# Nanobody designs against a Neisseriales tetratricopeptide repeat

The target was a tetratricopeptide repeat from Neisseriales: MEVFAAFAASLGLMVSYYLMRRLWRQLRYVKPRDRGIDPVGEAEVFLAYGKVSEAVRVLKATVREEPDNLPAKITLLRAYSHSGDSKAYSLLARDVESRLQGQPVWKTIQQHGRELDPTNPLFNR

The starting nanobody, numbered sequentially along its chain: QVQLVESGGGLVQAEGSLRLSCLVSGDIFSSYMLGWYRQAPGKQREFVARISSNGNTAYADSVRGRFTISKDNSKKTLYLQMGSLQPEDTAVYYCRLFGFDGYWGQGTQVTVSS

Predicted complex (target, then binder):
């Protein structure tokens, strides 16, 4: 009796986790219905108009409030790649390596990292 | 669309001087890092010099002390003053606008005769 109840509860938790994870993945792609200010989208507009300093300000605040916001960190790397802030670029690239390694965007980050900080092993491995 | 147009290349004798220019179309000139690369025949494109949006400069060791990078934001023009030129400086020189959304120029030939 107790063994079957424990198994059923574990299965329920696993199913709930899977459904919640799937929902969160879908919510991460729901951007057209965002009525609030999307700070990553705002920063991308700033970058499109060459307002790199404004983009950096918005994105740094976003990363401080949401340390797991990977899109914000990638956009911040883009901003640093344009301004040429090599130190900030390399520090942020190190922070995101484990989550991006193996993805196509990581090759892009490494390519531009070699331009900014060519001897850094992070961009050469 | 941003375009980079290099000029000022040509043939020059060893120990001579040359100034390259790169005109950048678009309003992003002052806020982006800019630089110069070069490619000699049969070799990989290599870094020469860069200037950050703040004006901080960096140079390849092979050109340090001989080349000076500068820019004029009002003219949207990047410069490379090349002095004490040697035959080893012979290459196509490319203007570079850095970053994920960056651009390359078409290049200008510099030939240094001995």
């Amino acid at each position: 009796m107790e063994v079957f109840a424990a198994f059923a509860a574990s299965l329920g938790l696993m199913v709930s986790y899977y459904l919640m994870r799937r929902l969160w993945r879908q919510l991460r792609y729901v951007k057209p219905r965002d009525r609030g200010i999307d700070p990553v989208g705002e920063a991308e507009v700033f970058l499109a108009y060459g307002k790199v300093s404004e983009a950096v300000r918005v994105l740094k605040a976003t990363v401080r409030e949401e340390p797991d916001n990977l899109p914000a960190k990638i956009t911040l790397l883009r901003a640093y790649s344009h301004s040429g802030d090599s130190k900030a670029y390399s520090l942020l690239a190190r922070d995101v390596e484990s989550r991006l390694q193996g993805q196509p965007v990581w090759k892009t980050i490494q390519q531009h990292g070699r331009e900014l900080d060519p001897t850094n092993p992070l961009f050469n491995r | 669309q941003v375009q980079l147009v290099e000029s000022g290349g040509g043939l020059v004798q060893a120990e001579g001087s040359l100034r390259l220019s790169c005109l950048v179309s678009g309003d992003i000139f002052s806020s982006y890092m800019l630089g110069w690369y070069r490619q000699a025949p049969g070799k990989q494109r290599e870094f020469v010099a860069r200037i950050s949006s703040n004006g901080n400069t960096a140079y390849a060791d092979s050109v340090r002390g001989r080349f000076t990078i500068s820019k004029d934001n009002s003219k949207k023009t990047l410069y490379l003053q090349m002095g004490s030129l040697q035959p080893e400086d012979t290459a196509v020189y490319y203007c570079r606008l850095f970053g994920f959304d960056g651009y390359w120029g078409q290049g200008t030939q510099v030939t240094v005769s001995s």

All structures and binding outcomes here are computed predictions, with no affinity measurements behind them.

## Y32->R and R50->K

The binder's Y32, in CDR1, lay against target V52 and H82, while its CDR2 residue R50 grazed target E115 and L116. Together, Y32->R and R50->K appeared to improve predicted binding, and this design became the baseline. R32 kept only H82, but K50 hydrogen-bonded to the backbone of E115 and L116. Binder S53 also met target S83, while CDR3 lost some contacts. Neither swap could be credited alone.

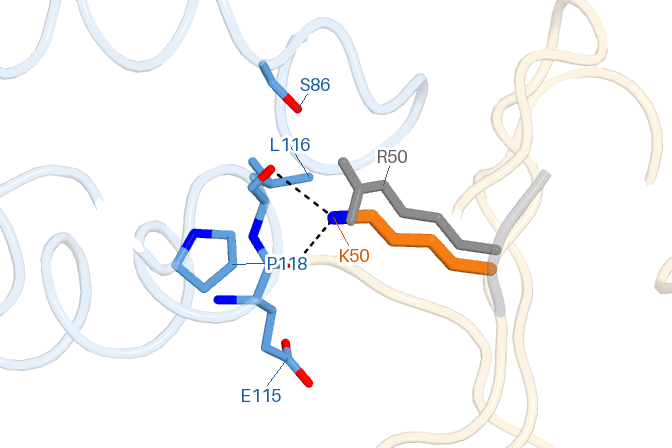
R50->K near target E115 and L116, with the old side chain gray, the new one orange and target residues blue. These views use one predicted model apiece and draw its polar contacts as dashes; the text follows the consensus of the predictions, so the two can differ.

## G99->Y and F100->Y

In CDR3, G99 made a backbone hydrogen bond to target H112, and F100 nestled among target L77, R78, S81, Y89 and H112. Introducing G99->Y and F100->Y lowered predicted binding sharply. No reliable complex emerged; either added bulk at 99 or a buried hydroxyl at 100 could have been responsible.

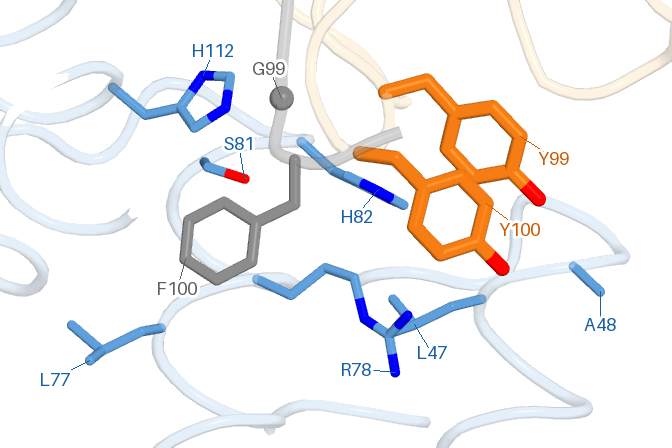
G99->Y and F100->Y laid onto the earlier pose, near target R78, S81 and H112.

## F100->P

F100 also bonded to target S81 through its backbone. F100->P was flagged as probably far looser than the baseline. The binder could not be placed with confidence. Proline lacks both the aromatic ring and an amide hydrogen, so it likely compromised packing and backbone bonding together.

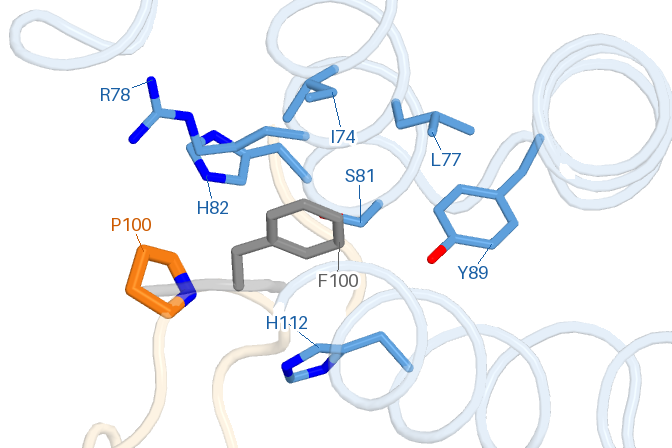
F100->P laid onto the earlier pose, near target L77, R78 and S81.

## S52->N

S52, in CDR2, only brushed target S83 and G84. Carrying S52->N, the binder was predicted to bind better, and the swap was kept. N52 rested against G84 and hydrogen-bonded to its backbone, suggesting that the longer amide reached a loop that serine could scarcely engage.

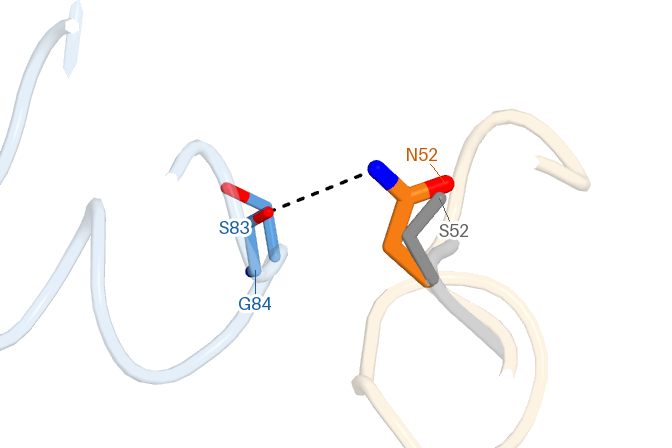
S52->N beside target S83 and G84.

## S53->M and R96->H

The binder's S53, in CDR2, bonded to the backbone of target S83, and R96 in CDR3 formed a salt bridge with target E115. In the S53->M, R96->H variant, predicted recognition was much poorer than the baseline's. M53 kept the backbone-to-backbone bond and reached target V52, but lost serine's additional bond. The shorter, mostly neutral H96 hardly met E115, and framework Y37 lost its bond to that glutamate. The broken salt bridge was a plausible cause, though not isolated here.

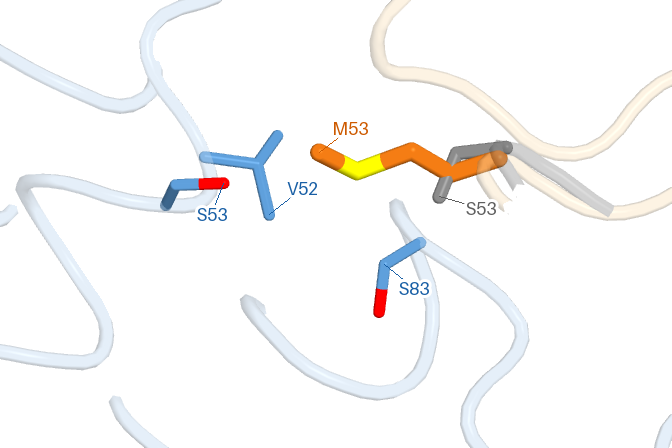
The binder's S53->M near target V52 and S83.

## F98->I

F98, in CDR3, leaned on target E115. Once F98->I was introduced, the modelled interaction strengthened, giving a new baseline. I98 kept that contact, R96 now packed against E115, and F100 gained a backbone bond to target H82, although the G99 bond and F100's contact with target L77 disappeared. The smaller side chain may have let the loop settle differently.

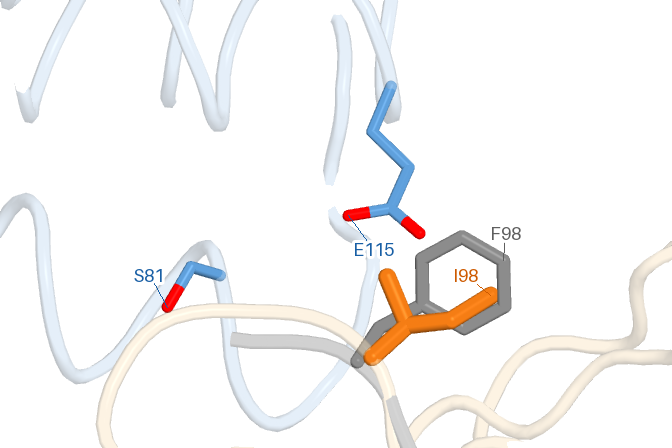
F98->I near target S81 and E115.

## K50->R

K50 was bonded to the backbone of target E115 and L116. Reverting it with K50->R appeared to have little effect on predicted binding, and the baseline kept lysine. Arginine held only the L116 bond, so either long, basic donor seemed adequate.

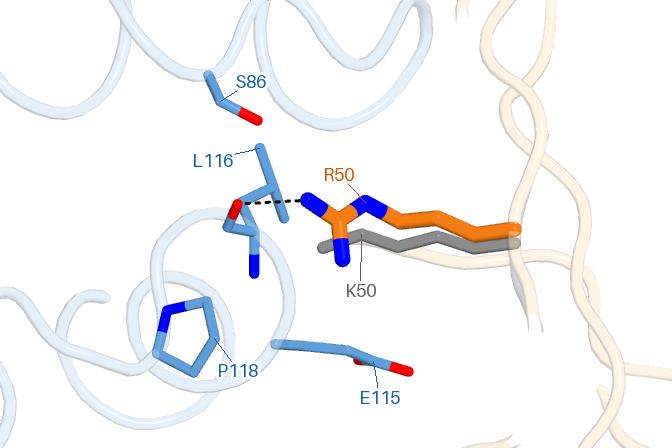
K50->R near target E115 and L116.

## R96->M and F100->Y

R96 paired with target E115, while F100 sat among target R78, S81, Y89, T108, I109 and H112. Introducing R96->M and F100->Y greatly lowered predicted binding. No dependable pose was found. Methionine removed a charge and tyrosine added a hydroxyl in close quarters, but their effects could not be separated.

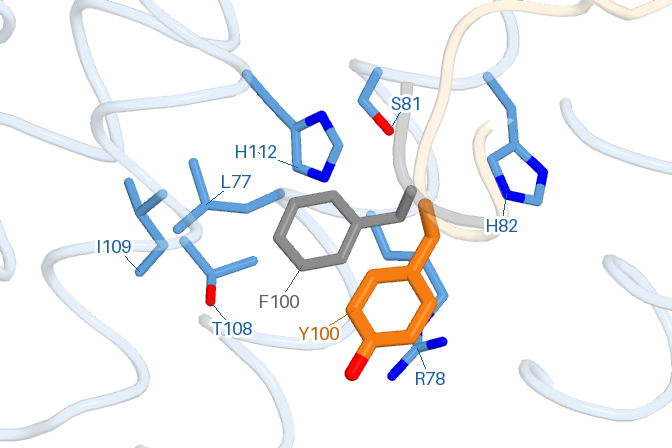
F100->Y laid onto the earlier pose, near target S81, T108 and H112.

## R32->Y and F100->W

The binder's R32 touched target H82, and F100 occupied its pocket between the target's helices. R32->Y with F100->W came out as probably much looser than the baseline. The model could not settle on a complex. Since the starting design had accommodated Y32, the bulky indole was the likelier culprit.

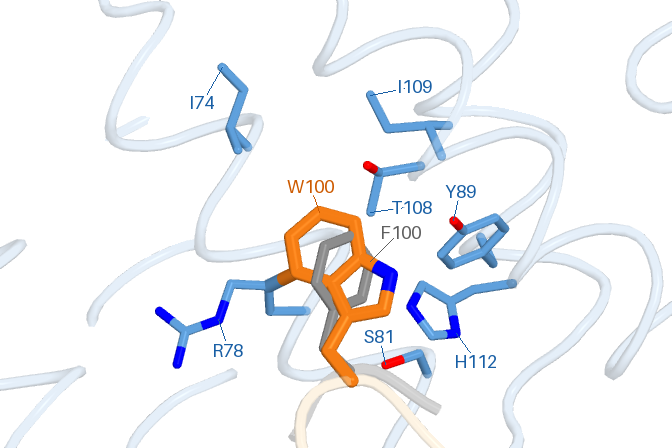
F100->W near target R78, Y89 and H112.

## K50->V

The K50 side chain reached the backbone of target E115 and L116. Carrying K50->V, the binder was predicted to bind far worse than the baseline. Its placement became uncertain. Short, nonpolar valine presumably could not supply the hydrogen bonding that both lysine and arginine had offered.

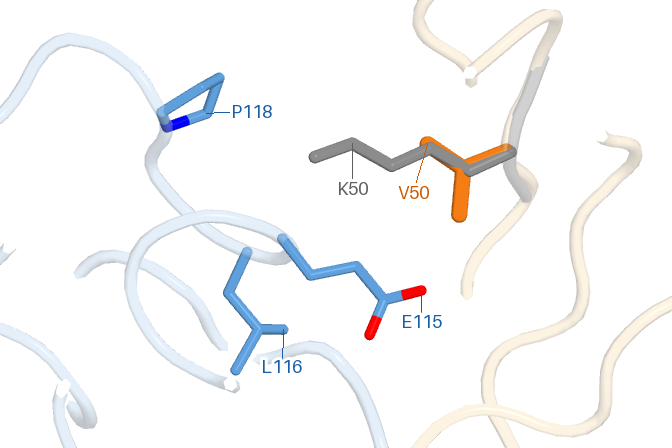
K50->V laid onto the earlier pose, near target E115 and L116.

## I28->Q and D101->S

I28, in CDR1, rested on target G50; D101, in CDR3, made a salt bridge with target R78 and a hydrogen bond to H82. In the I28->Q, D101->S variant, modelled recognition was far poorer. Q28 still touched G50, but S101 made only a backbone bond to H82, and F100 lost its own bond there. That pointed toward the missing carboxylate, without clearing Q28.

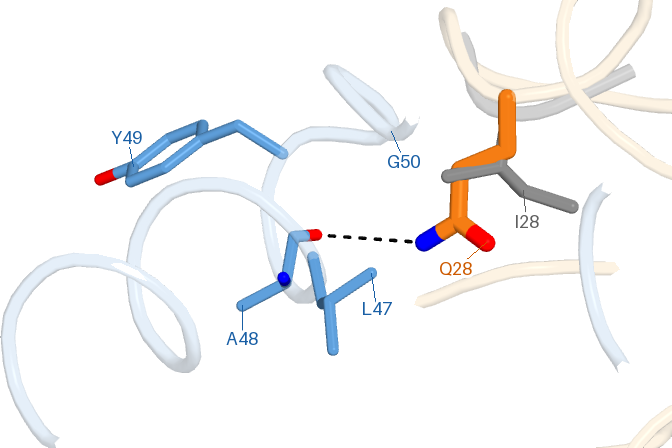
I28->Q near target Y49 and G50.

## N54->S and N56->D

Neither N54 nor N56, both in CDR2, touched the target consistently. Once N54->S and N56->D were introduced, the predicted interaction strengthened, and both joined the baseline. The new residues made no lasting contact either, so the contacts did not explain the gain.

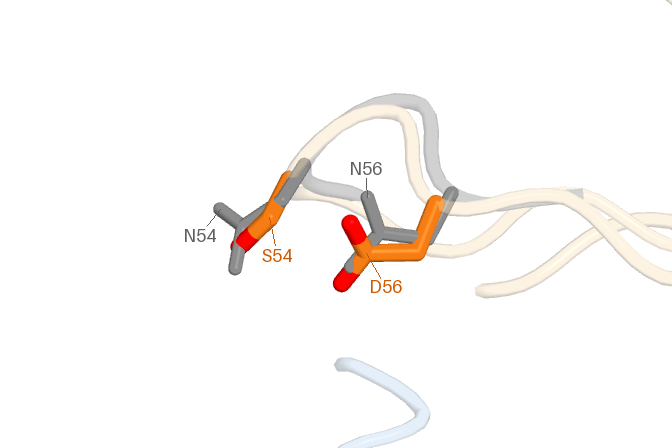
N54->S and N56->D, with no target residue close enough to draw.

## R96->I

R96 both lay along target E115 and balanced its charge. R96->I appeared to impair predicted binding severely. No convincing pose remained. With this swap made alone, the likely lesson was that hydrophobic bulk could not replace the ion pair.

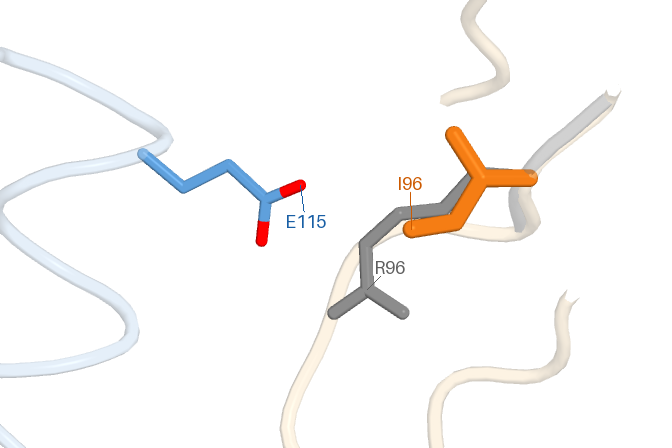
R96->I laid onto the earlier pose, near target E115.

## D101->N

D101 engaged target R78 and H82. Introducing D101->N lowered predicted binding relative to the baseline. N101 merely skimmed R78 and no longer bonded to H82. Because asparagine is nearly the same shape as aspartate, the charge itself seemed to matter.

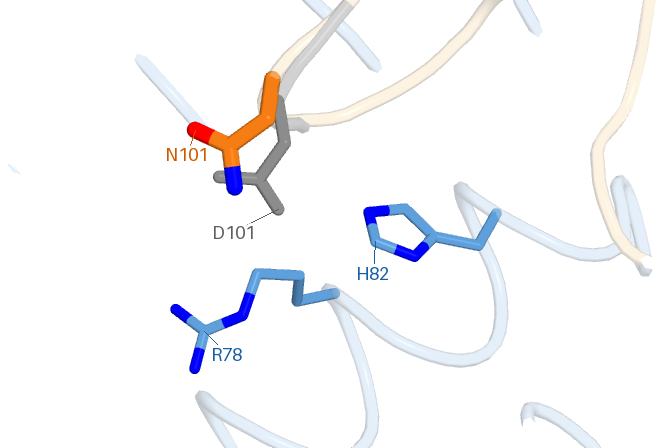
D101->N near target R78 and H82.

## I98->V and F100->L

I98 contacted target E115, and F100 filled the pocket lined by target R78, Y89, T108, I109 and H112. I98->V with F100->L was flagged as probably far looser. V98 made only glancing contacts. L100 stayed in the pocket but lost the backbone bond to target H82, and binder N52 let go of target G84. Trimming both side chains may have loosened the fit beyond CDR3.

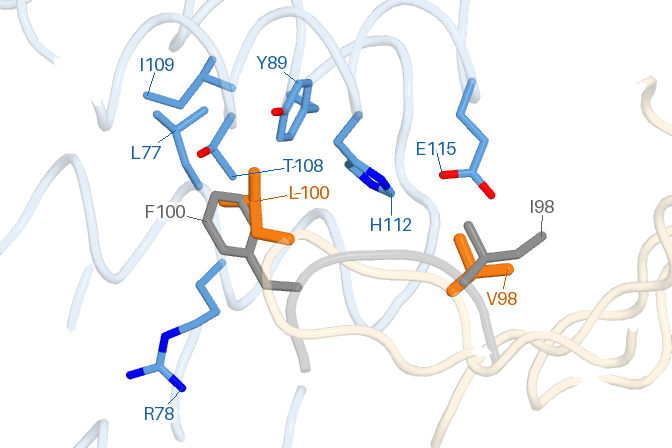
I98->V and F100->L near target R78, Y89, H112 and E115.

## F100->E

The ring of F100 was held by neighbors including target Y89 and I109. Carrying F100->E, the binder was expected to bind far worse than the baseline. No trustworthy complex was obtained. Even with target R78 nearby, burying a carboxylate in place of the ring was probably too costly.

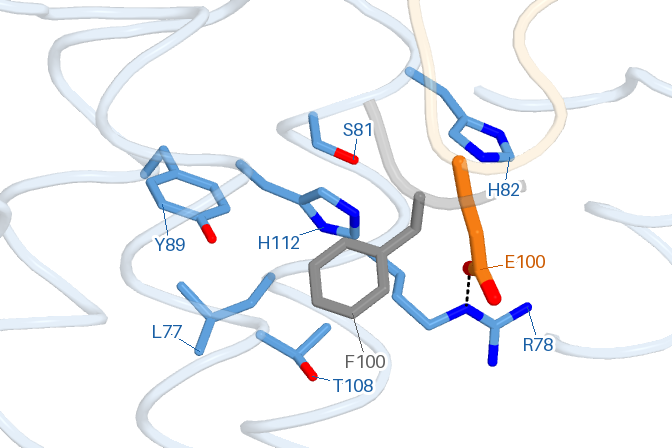
F100->E near target R78, Y89 and H112.

## R96->T

R96 shared target E115 with the binder's Y37. In the R96->T variant, predicted recognition was poorer than the baseline's. T96 made no persistent contact and Y37 lost its hold, although G99 gained a backbone bond to E115. That bond may have softened the loss compared with isoleucine, but did not make up for the salt bridge.

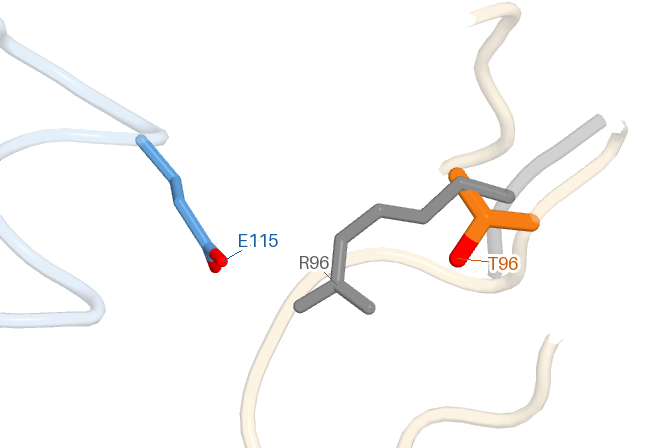
R96->T near target E115.

## M33->A and D101->M

M33, in CDR1, bonded backbone to backbone with target H82 and covered G84, while D101 paired with target R78. Once M33->A and D101->M were introduced, the computed interaction weakened. A33 kept the backbone bond but lost G84, and M101 found no regular partner. Either loss could have contributed.

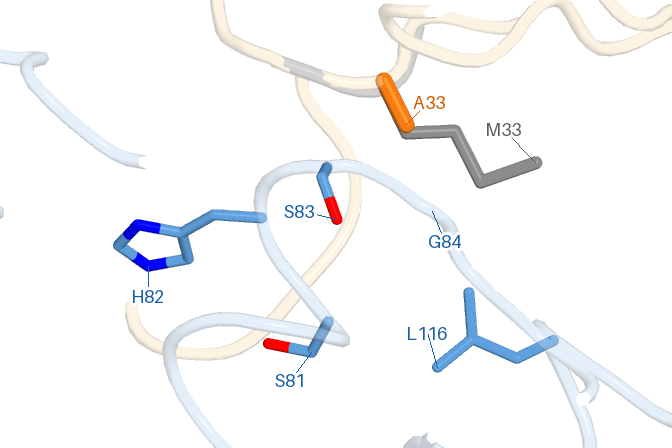
M33->A near target H82 and G84.

## D101->L

The D101 carboxylate faced target R78, with a hydrogen bond to H82 alongside. D101->L appeared to impair predicted binding badly. Leucine only grazed R78. It could neither pair with the charge nor accept a hydrogen bond, which may explain why it fared worse than asparagine.

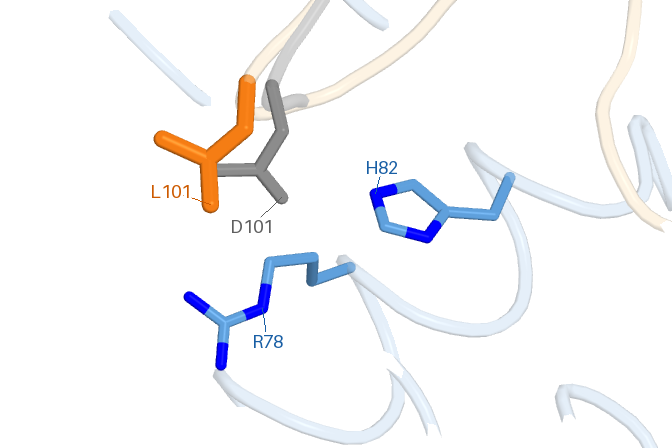
D101->L near target R78 and H82.

## The resulting design and what the target wants

The best design carried Y32->R, R50->K, S52->N, N54->S, N56->D and F98->I: QVQLVESGGGLVQAEGSLRLSCLVSGDIFSSRMLGWYRQAPGKQREFVAKINSSGDTAYADSVRGRFTISKDNSKKTLYLQMGSLQPEDTAVYYCRLIGFDGYWGQGTQVTVSS

Its interface was modelled with confidence, and it was predicted to bind far better than the starting nanobody.

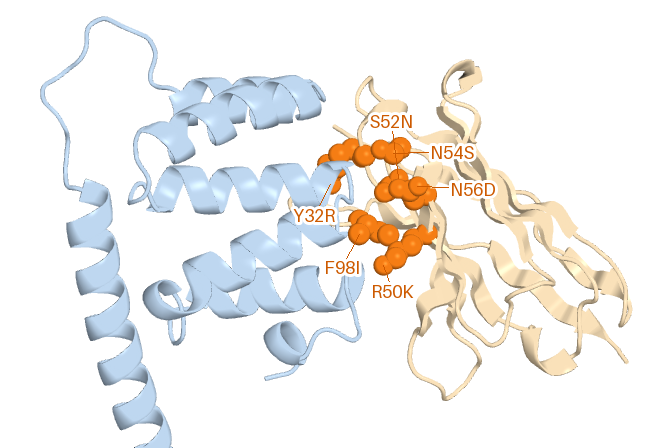
The whole final complex, with the target pale blue, the binder pale orange and side chains that differ from the start as orange spheres.

The predictions favored three CDR3 anchors: phenylalanine at 100 in the pocket formed by target R78, Y89, T108, I109 and H112, arginine at 96 against target E115, and aspartate at 101 against target R78. Every design that replaced one of them fared worse, although tyrosine, tryptophan and leucine at 100 were tried only alongside other swaps.

Around these anchors, the predictions favored hydrogen bonds to the target's backbone: lysine or arginine at binder position 50 for the E115–L116 stretch, and asparagine at 52 for G84, with binder S31, M33 and S53 holding target G50, H82 and S83. Isoleucine was preferred to phenylalanine at 98, and the S54 and D56 pair helped for reasons the contacts did not reveal. The changes to avoid were neutralizing either salt bridge, putting proline or an acid in the phenylalanine pocket, and placing a short hydrophobic side chain at binder position 50.